# A minibinder and its interface with an anti-sigma factor antagonist

The starting design was a 63-residue helical minibinder, modelled with helices 2, 3 and 4 and nearby loops lying against an anti-sigma factor antagonist from Candidatus Marinimicrobia. All structures and outcomes here were computational predictions, with effects computed from interface scores rather than measured by experiment.

Target sequence: MKFENEVLNETLIIRVKDTTFDARGVKQFKRDMFLAISESDFKNIIVNLENVRMVDSTGLGGLLFAKRQTDIRGGRCYLVNPKSRIVSLLKISKLENIFDVVDTEQAALEAIA

Starting binder: MSDREIRAELRVVRRQLSPFGRRLFRRIRRAFRREGLSLRRFLRLMAENPDVYNNPENFPDAD

Here is the predicted structure of the unmutated complex.
Amino acid sequence: MKFENEVLNETLIIRVKDTTFDARGVKQFKRDMFLAISESDFKNIIVNLENVRMVDSTGLGGLLFAKRQTDIRGGRCYLVNPKSRIVSLLKISKLENIFDVVDTEQAALEAIA
Amino acid sequence: MSDREIRAELRVVRRQLSPFGRRLFRRIRRAFRREGLSLRRFLRLMAENPDVYNNPENFPDAD
Repeated sequence: MKFENEVLNETLIIRVKDTTFDARGVKQFKRDMFLAISESDFKNIIVNLENVRMVDSTGLGGLLFAKRQTDIRGGRCYLVNPKSRIVSLLKISKLENIFDVVDTEQAALEAIA
Repeated sequence: MSDREIRAELRVVRRQLSPFGRRLFRRIRRAFRREGLSLRRFLRLMAENPDVYNNPENFPDAD
């Protein structure tokens, strides 16, 4: 599973590079996040889903884990460009109001600023 | 997960959910069944996140 990670302005940006975000990806996603916590101060998280076509329920758990980390730190958790299938899964799982959804990383960064 | 493991997971989830969480779970299950989606992975999500589904503030449009 491939991720790109960056810390900017108290915000951890995690870019999911694979088209599927599932159990294996979530395990690595959590490990990368714990590493970032140990190396940097941040309170906001942006999860960029623009390359992702499929998220299963385990993947939703990973997103909830990220949300929980921002809640602990008093920050915001943004999802960037989730495709319609992912948005639909959020809705039927009743999670659509837990996340802030935006079209671009820049929009998320502007909303945080 | 085997059928036995799924039933065990269901029991765990039901014990963790408040009356509100159980009503919400039934709606989600119905929606998953209607869409032809498997509940198996979603049960694991719920078992790991009962605080999310037990908190009515997370669901202002539900009821």

From binder helix 2, L24, I28 and F32 covered the target's I92, S93 and K94. In helix 3, R41 formed a salt bridge with target D56, F42 met S93, and L45 rested on L60 and L64. Binder N49 and D51 engaged target R68, while N49 and V52 touched L64. Binder Y53 lay against target L95 and hydrogen-bonded to the S93 backbone, and N58 and F59 reached target I98 and K94, respectively.

Each trial was made on, and compared with, the best design so far, called the template.

## Helices 1 and 2 and the target's K94

Trial 1 combined I6T and R27E, and the result was superior by the score. Position 6, in helix 1, had no steady target contact with either side chain. In helix 2, R27 had also lacked one, but E27 formed a salt bridge with target K94, while binder L24 lost its contact with K94 and V52 its contact with L64. Placing a negative charge beside a lysine plausibly helped, although neither substitution was tested alone. Both entered the template.

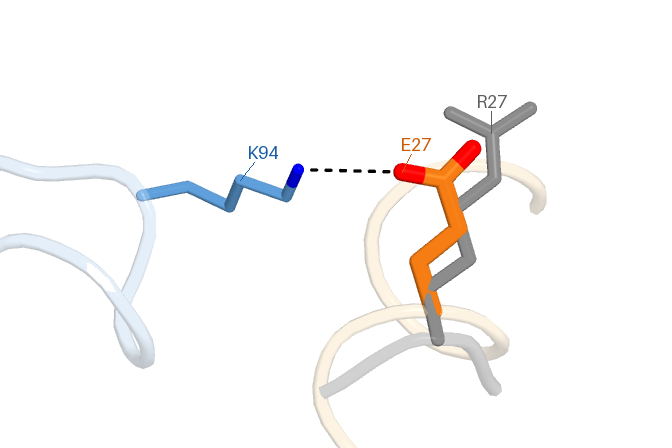
R27E beside target K94, with the old side chain in gray, the new one in orange and target residues in blue. Dashes in these pictures mark polar contacts in a single prediction; the description keeps to bonds found in a majority of the models.

## Helix 3 and the flanking loops

In trial 2, R44I was predicted to be neutral. Neither arginine nor isoleucine at this helix 3 position made steady contact with the target, so the lost charge apparently mattered little in this setting. The template kept R44.

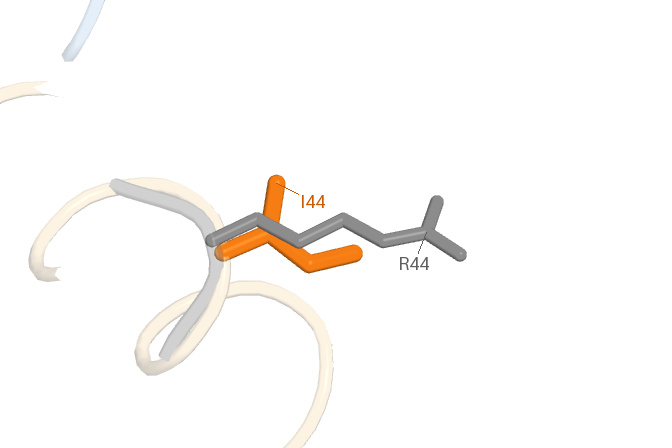
R44I, with no target residue near enough to be drawn.

Trial 3 introduced N58W, which the calculation disfavored. In the loop after helix 4, asparagine had touched target I98; tryptophan retained that contact and extended to K67 and D71. Binder A31 also gained contact with I92, and F59 with I98. A large aromatic ring may have suited the charged K67 and D71 poorly, and the broader footprint brought no advantage. N58 stayed.

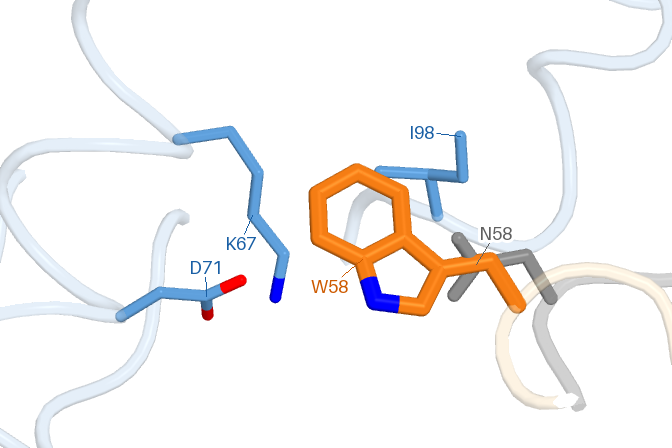
N58W with target K67, D71 and I98.

With R41E in trial 4, predicted affinity was essentially unchanged. The helix 3 arginine gave up its salt bridge with target D56, but the glutamate residue made a backbone hydrogen bond to S57, and binder V52 returned to L64. These gains may have offset the loss. The substitution was not adopted.

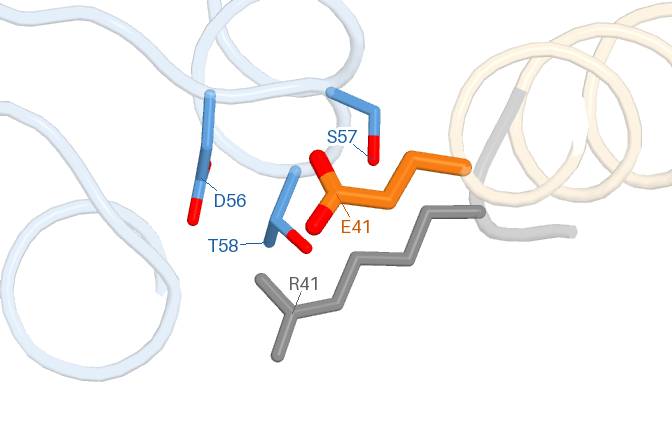
R41E with target D56, S57 and T58.

Trial 5 paired L37M with F42T and was inferior by the score. L37, in the loop before helix 3, had only grazed target I92, whereas F42 in that helix had rested on S93. The variant could not be placed reliably on the target. Replacing phenylalanine with a small polar residue may have removed support for the helix, but the methionine could also have contributed. Both were discarded.

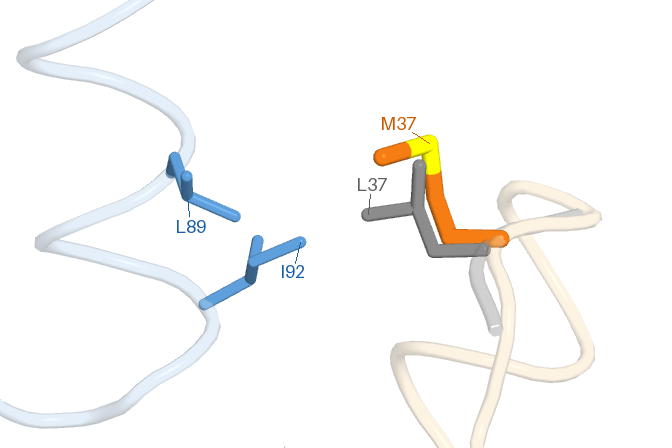
L37M near target L89 and I92, with the variant laid onto the earlier design's pose.

## Around the target's L64 and R68

V52T and D61K, tested in trial 6, were together predicted to be deleterious. V52 in helix 4 had lightly touched the target's nonpolar L64, L95 and I98, and D61 in the terminal loop had brushed N97. The variant's binding geometry was uncertain, so any explanation was tentative: threonine's hydroxyl may have been unwelcome among those nonpolar groups, or the charge reversal may have disturbed the tail. The template was retained.

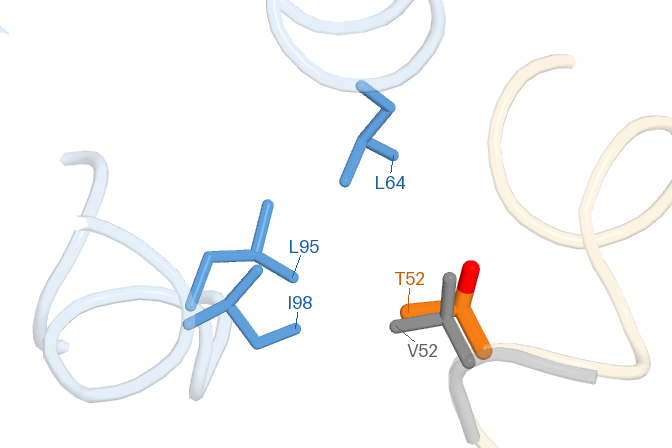
V52T with target L64, L95 and I98.

Trial 7 made L37I and N49D, and predicted affinity was much lower. Loop residue L37 had been a marginal neighbor of target I92, but N49, between helices 3 and 4, had lain against L64 and hydrogen-bonded to R68. No dependable bound arrangement emerged. Aspartate might seem a natural partner for arginine, yet it would also put charge against a leucine and close to binder D51. Its effect could not be separated from that of L37I, and neither was kept.

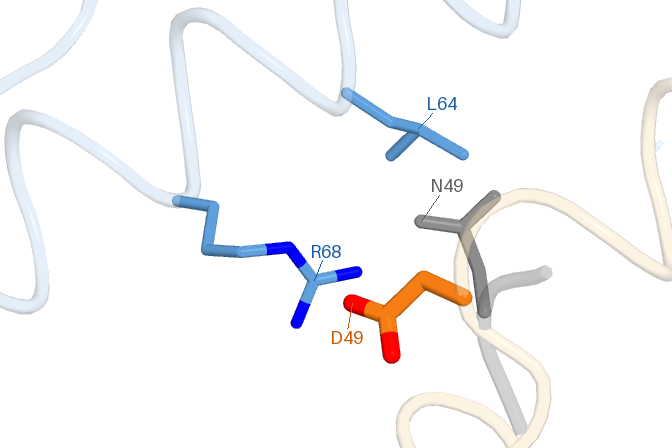
N49D near target L64 and R68, with the variant superimposed on the earlier design's pose.

The calculation strongly disfavored L45R with P60A in trial 8. L45 in helix 3 had nestled against target L60 and L64, while binder P60 in the terminal loop had no steady contact. The model did not settle on a trustworthy complex. Burying arginine among leucines would probably be costly, though removing proline could also have loosened the loop. The pair was dropped.

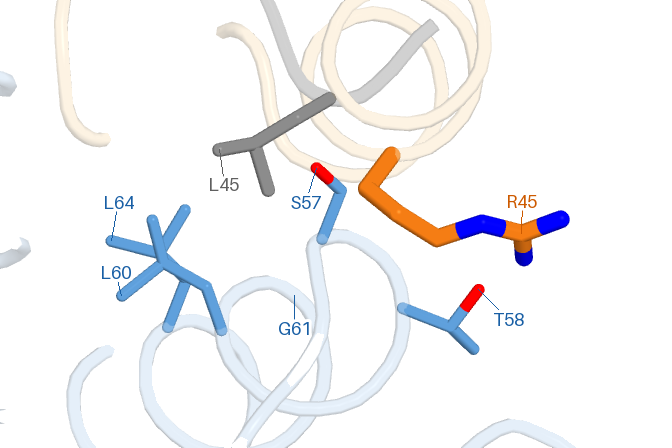
L45R with target S57, T58, L60, G61 and L64.

## The charged edges at D56 and K94

Trial 9 tested R41K, which was predicted to be beneficial. Lysine preserved the salt bridge from helix 3 to target D56, and binder L45 gained contacts with S57 and G61. The slimmer side chain may have let the helix sit closer while maintaining the charge pairing. K41 joined the template.

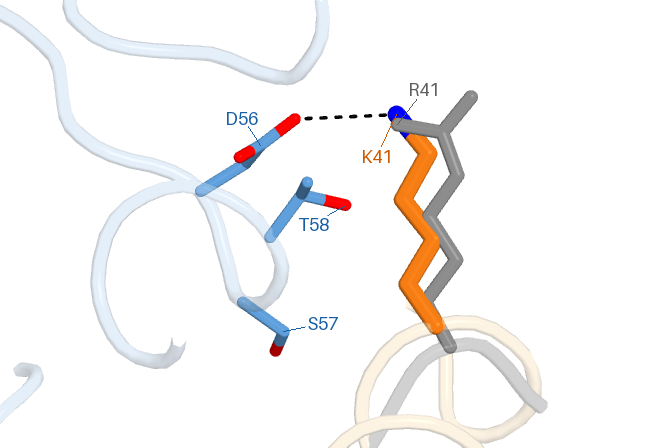
R41K with target D56, S57 and T58.

In trial 10, E27R with P60A was far inferior by the score. E27 in helix 2 had both leaned on target K94 and paired with its charge; loop residue P60 had just skimmed N97. The variant's position on the target was unresolved. Restoring arginine would replace attraction to K94 with repulsion, consistent with trial 1, but P60A had also been present in trial 8 and could have shared the blame. Neither was carried forward.

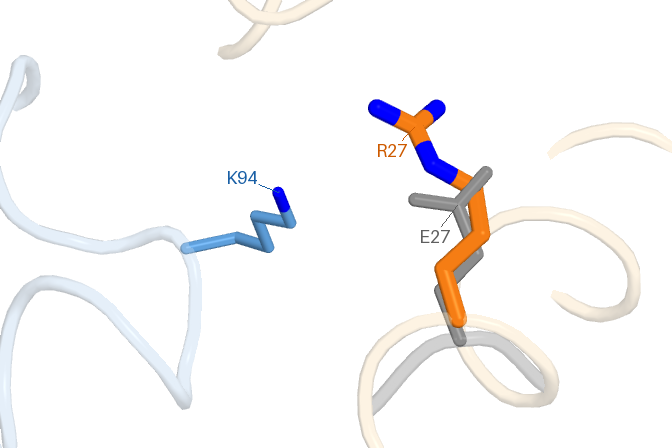
E27R beside target K94.

Trial 11 brought together K41E and R44I in helix 3, and predicted affinity was much higher. The salt bridge with target D56 disappeared, leaving E41 near a like charge. However, E41 now pressed against S57 and hydrogen-bonded with it through both backbone and side-chain groups, and I44 touched S57 where R44 had made no steady contact. Binder L37 settled onto I92, L45 shifted from S57 and G61 to S93, and F42 left S93.

Glutamate at 41 and isoleucine at 44 had each been neutral on the previous template. Their joint effect therefore suggested cooperation, with polar and nonpolar contacts around S57 outweighing the nearby repulsion. Both entered the template.

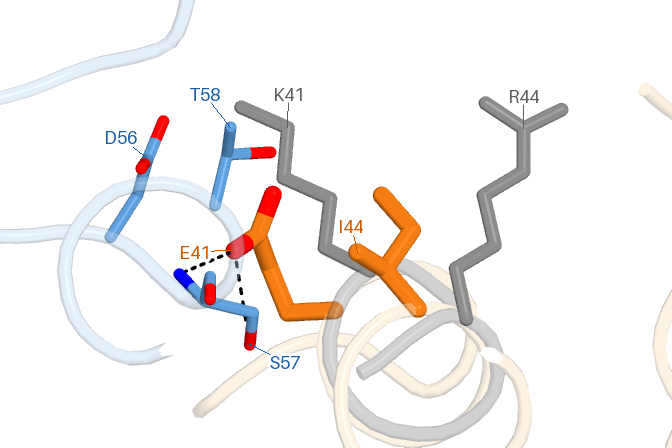
K41E and R44I with target D56, S57 and T58.

## Helix 4 and the loop leading into it

N49Y and V52N, in trial 12, were predicted to be strongly deleterious. The loop tyrosine spread across target L64, K67, R68 and D71, hydrogen-bonding to D71 in place of R68. In helix 4, N52 only skirted L64, where valine had made firm contact. Binder F32, I44 and L45 picked up contacts, but L37 left I92 and E41 lost its bond to the S57 backbone. A bulky ring and a polar replacement for valine may together have displaced the binder. The template stood.

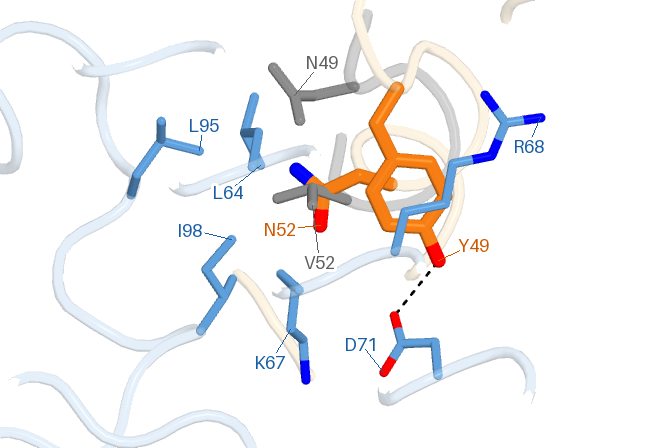
N49Y and V52N with target L64, K67, R68, D71, L95 and I98, with the old binder laid onto the new pose.

## Positions facing S93 and K94, and sites beyond them

Trial 13 combined I28V with E48G and was heavily disfavored by the calculation. I28 in helix 2 had covered target S93 and K94, while E48 in helix 3 had scarcely reached R68. No credible docking arrangement was obtained. Valine would offer less surface, and glycine tends to destabilize helices, but this trial alone could not distinguish the two effects. Both were set aside.

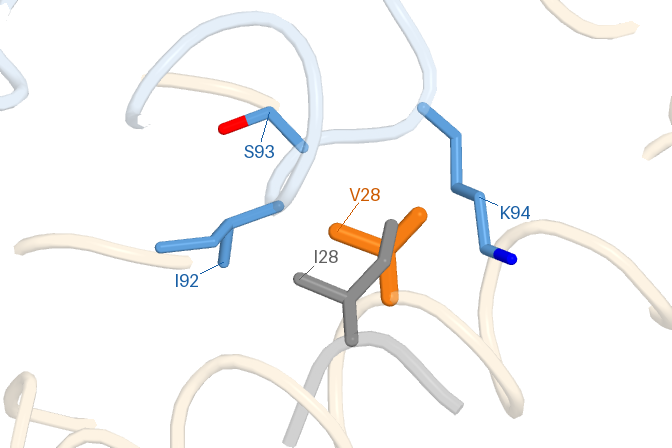
I28V with target I92, S93 and K94.

On its own in trial 14, I28V left predicted affinity about the same. Valine still met target S93 and K94, and binder F32 gained contact with S93 as L45 lost it. The smaller nonpolar residue seemed sufficient, pointing to E48G, alone or in combination, as the source of the preceding loss. The template kept I28.

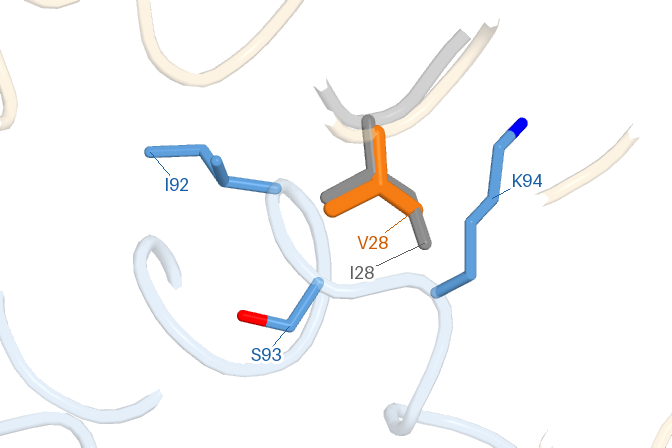
I28V beside target I92, S93 and K94.

For I28S with N49H in trial 15, predicted affinity was far lower. Isoleucine had supplied nonpolar contact with target S93 and K94, and asparagine had bridged L64 and R68. The variant lacked a reliable modelled pose. Serine may have been too small and polar, or histidine a poor fit beside R68. Neither was retained.

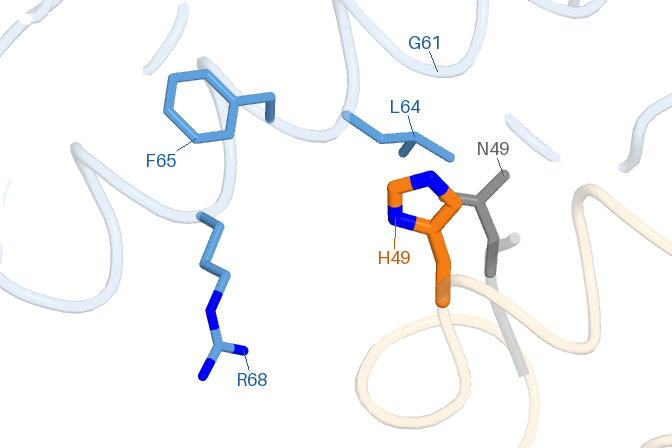
N49H with target G61, L64, F65 and R68.

Trial 16 introduced Q16E, which proved markedly inferior by the score. Neither residue at this helix 1 position contacted the target steadily. Nevertheless, E41 lost its backbone-mediated hydrogen bonds with target S57 and L37 left I92, while F42 gained S93 and L45 gained L64. The effect appeared indirect, and the contacts did not reveal how the added charge produced it. Q16 remained.

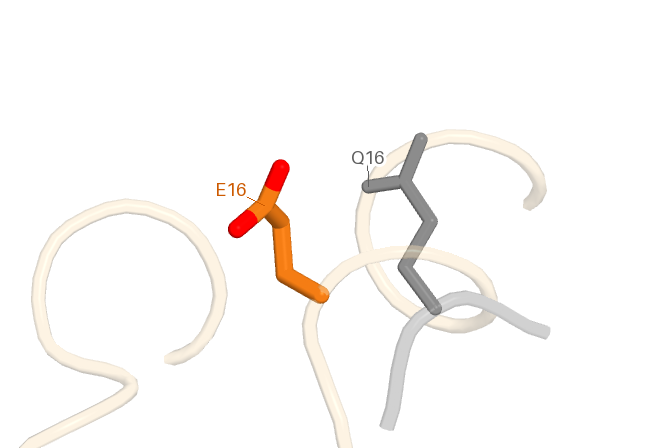
Q16E, with no target residue close enough to appear.

V12I and I28V were jointly predicted to be neutral in trial 17. Position 12 in helix 1 stayed out of steady contact, and V28 again met target S93 and K94, although binder L45 lost S93. Both conservative substitutions seemed tolerated, but the template did not change.

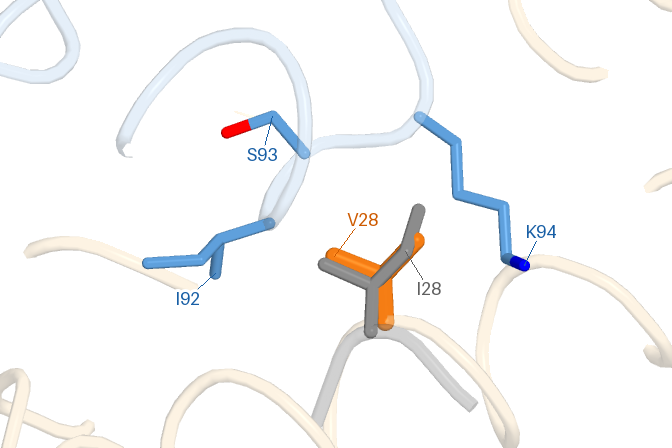
I28V alongside target I92, S93 and K94.

In trial 18, I28V with N54G was strongly disfavored by the calculation. Position 54 in helix 4 had no steady contact before or after, and V28 retained only target K94. Binder A31, F42 and V52 gained contacts, but E35 left I92 and E41 lost its backbone-mediated bonds with S57. Since I28V alone had been neutral, glycine was the likelier cause, perhaps by loosening the helix that carried Y53. The pair was rejected.

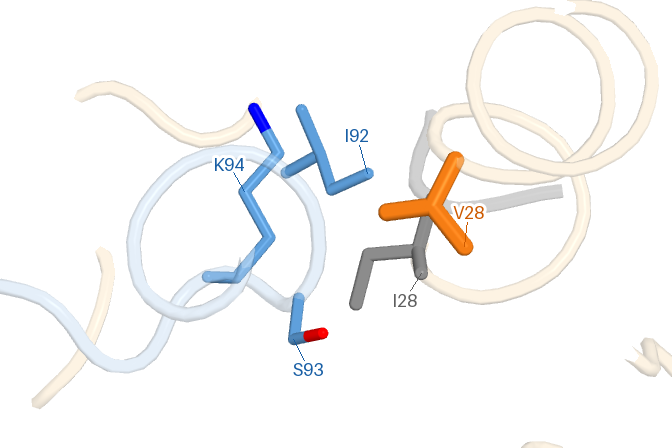
I28V near target I92, S93 and K94.

Trial 19 joined Q16E to I28V, a combination predicted to be highly deleterious. E16 in helix 1 again made no steady contact, and V28 met target K94 but not S93. Binder A31 and F42 gained contacts, while E35 left I92 and E41's backbone-mediated bonds with S57 disappeared. The single-substitution results implicated Q16E, and neither was adopted.

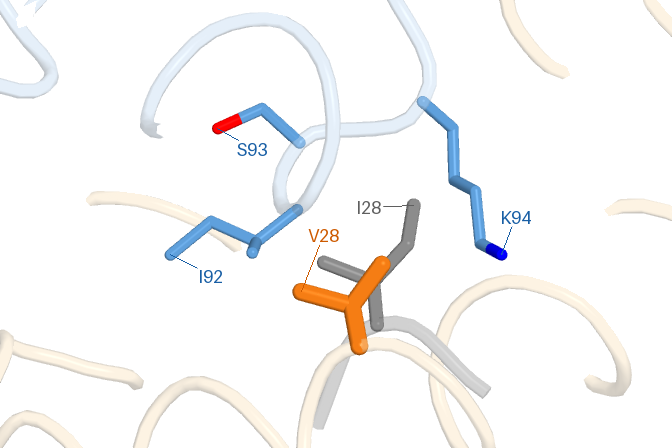
I28V shown with target I92, S93 and K94.

## The complete interface

The best design came from trial 11 and differed from the start by I6T, R27E, R41E and R44I. It was far superior to the start by the score, and its interface was predicted with confidence.

Final binder: MSDRETRAELRVVRRQLSPFGRRLFREIRRAFRREGLSLREFLILMAENPDVYNNPENFPDAD

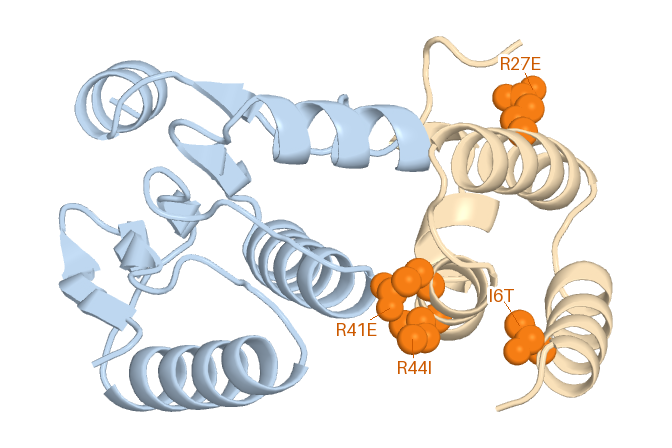
The whole final complex, with the target in pale blue, the binder in pale orange and side chains that differ from the start as orange spheres.

The predictions favored an acidic residue at binder position 27 opposite target K94, and glutamate at 41 together with isoleucine at 44 around target S57. Nonpolar side chains carried much of the remaining interface: isoleucine or valine at 28 against S93 and K94, F32 and L37 on I92, L45 on L60, V52 on L64, and F59 on K94 and I98. Around them, the favored design kept compact asparagines at 49 and 58, D51 paired with target R68, and Y53 bonded to the S93 backbone.

The calculations argued against tryptophan at binder position 58 and glutamate at 16. Less certainly, because these were tested only in pairs, they discouraged polar or charged replacements at 28, 42, 45 and 52, replacing N49 or P60, and glycine at helical positions 48 and 54. Overall, they favored a close nonpolar fit with well-placed polar partners at its edges, on helices that stayed firmly in position.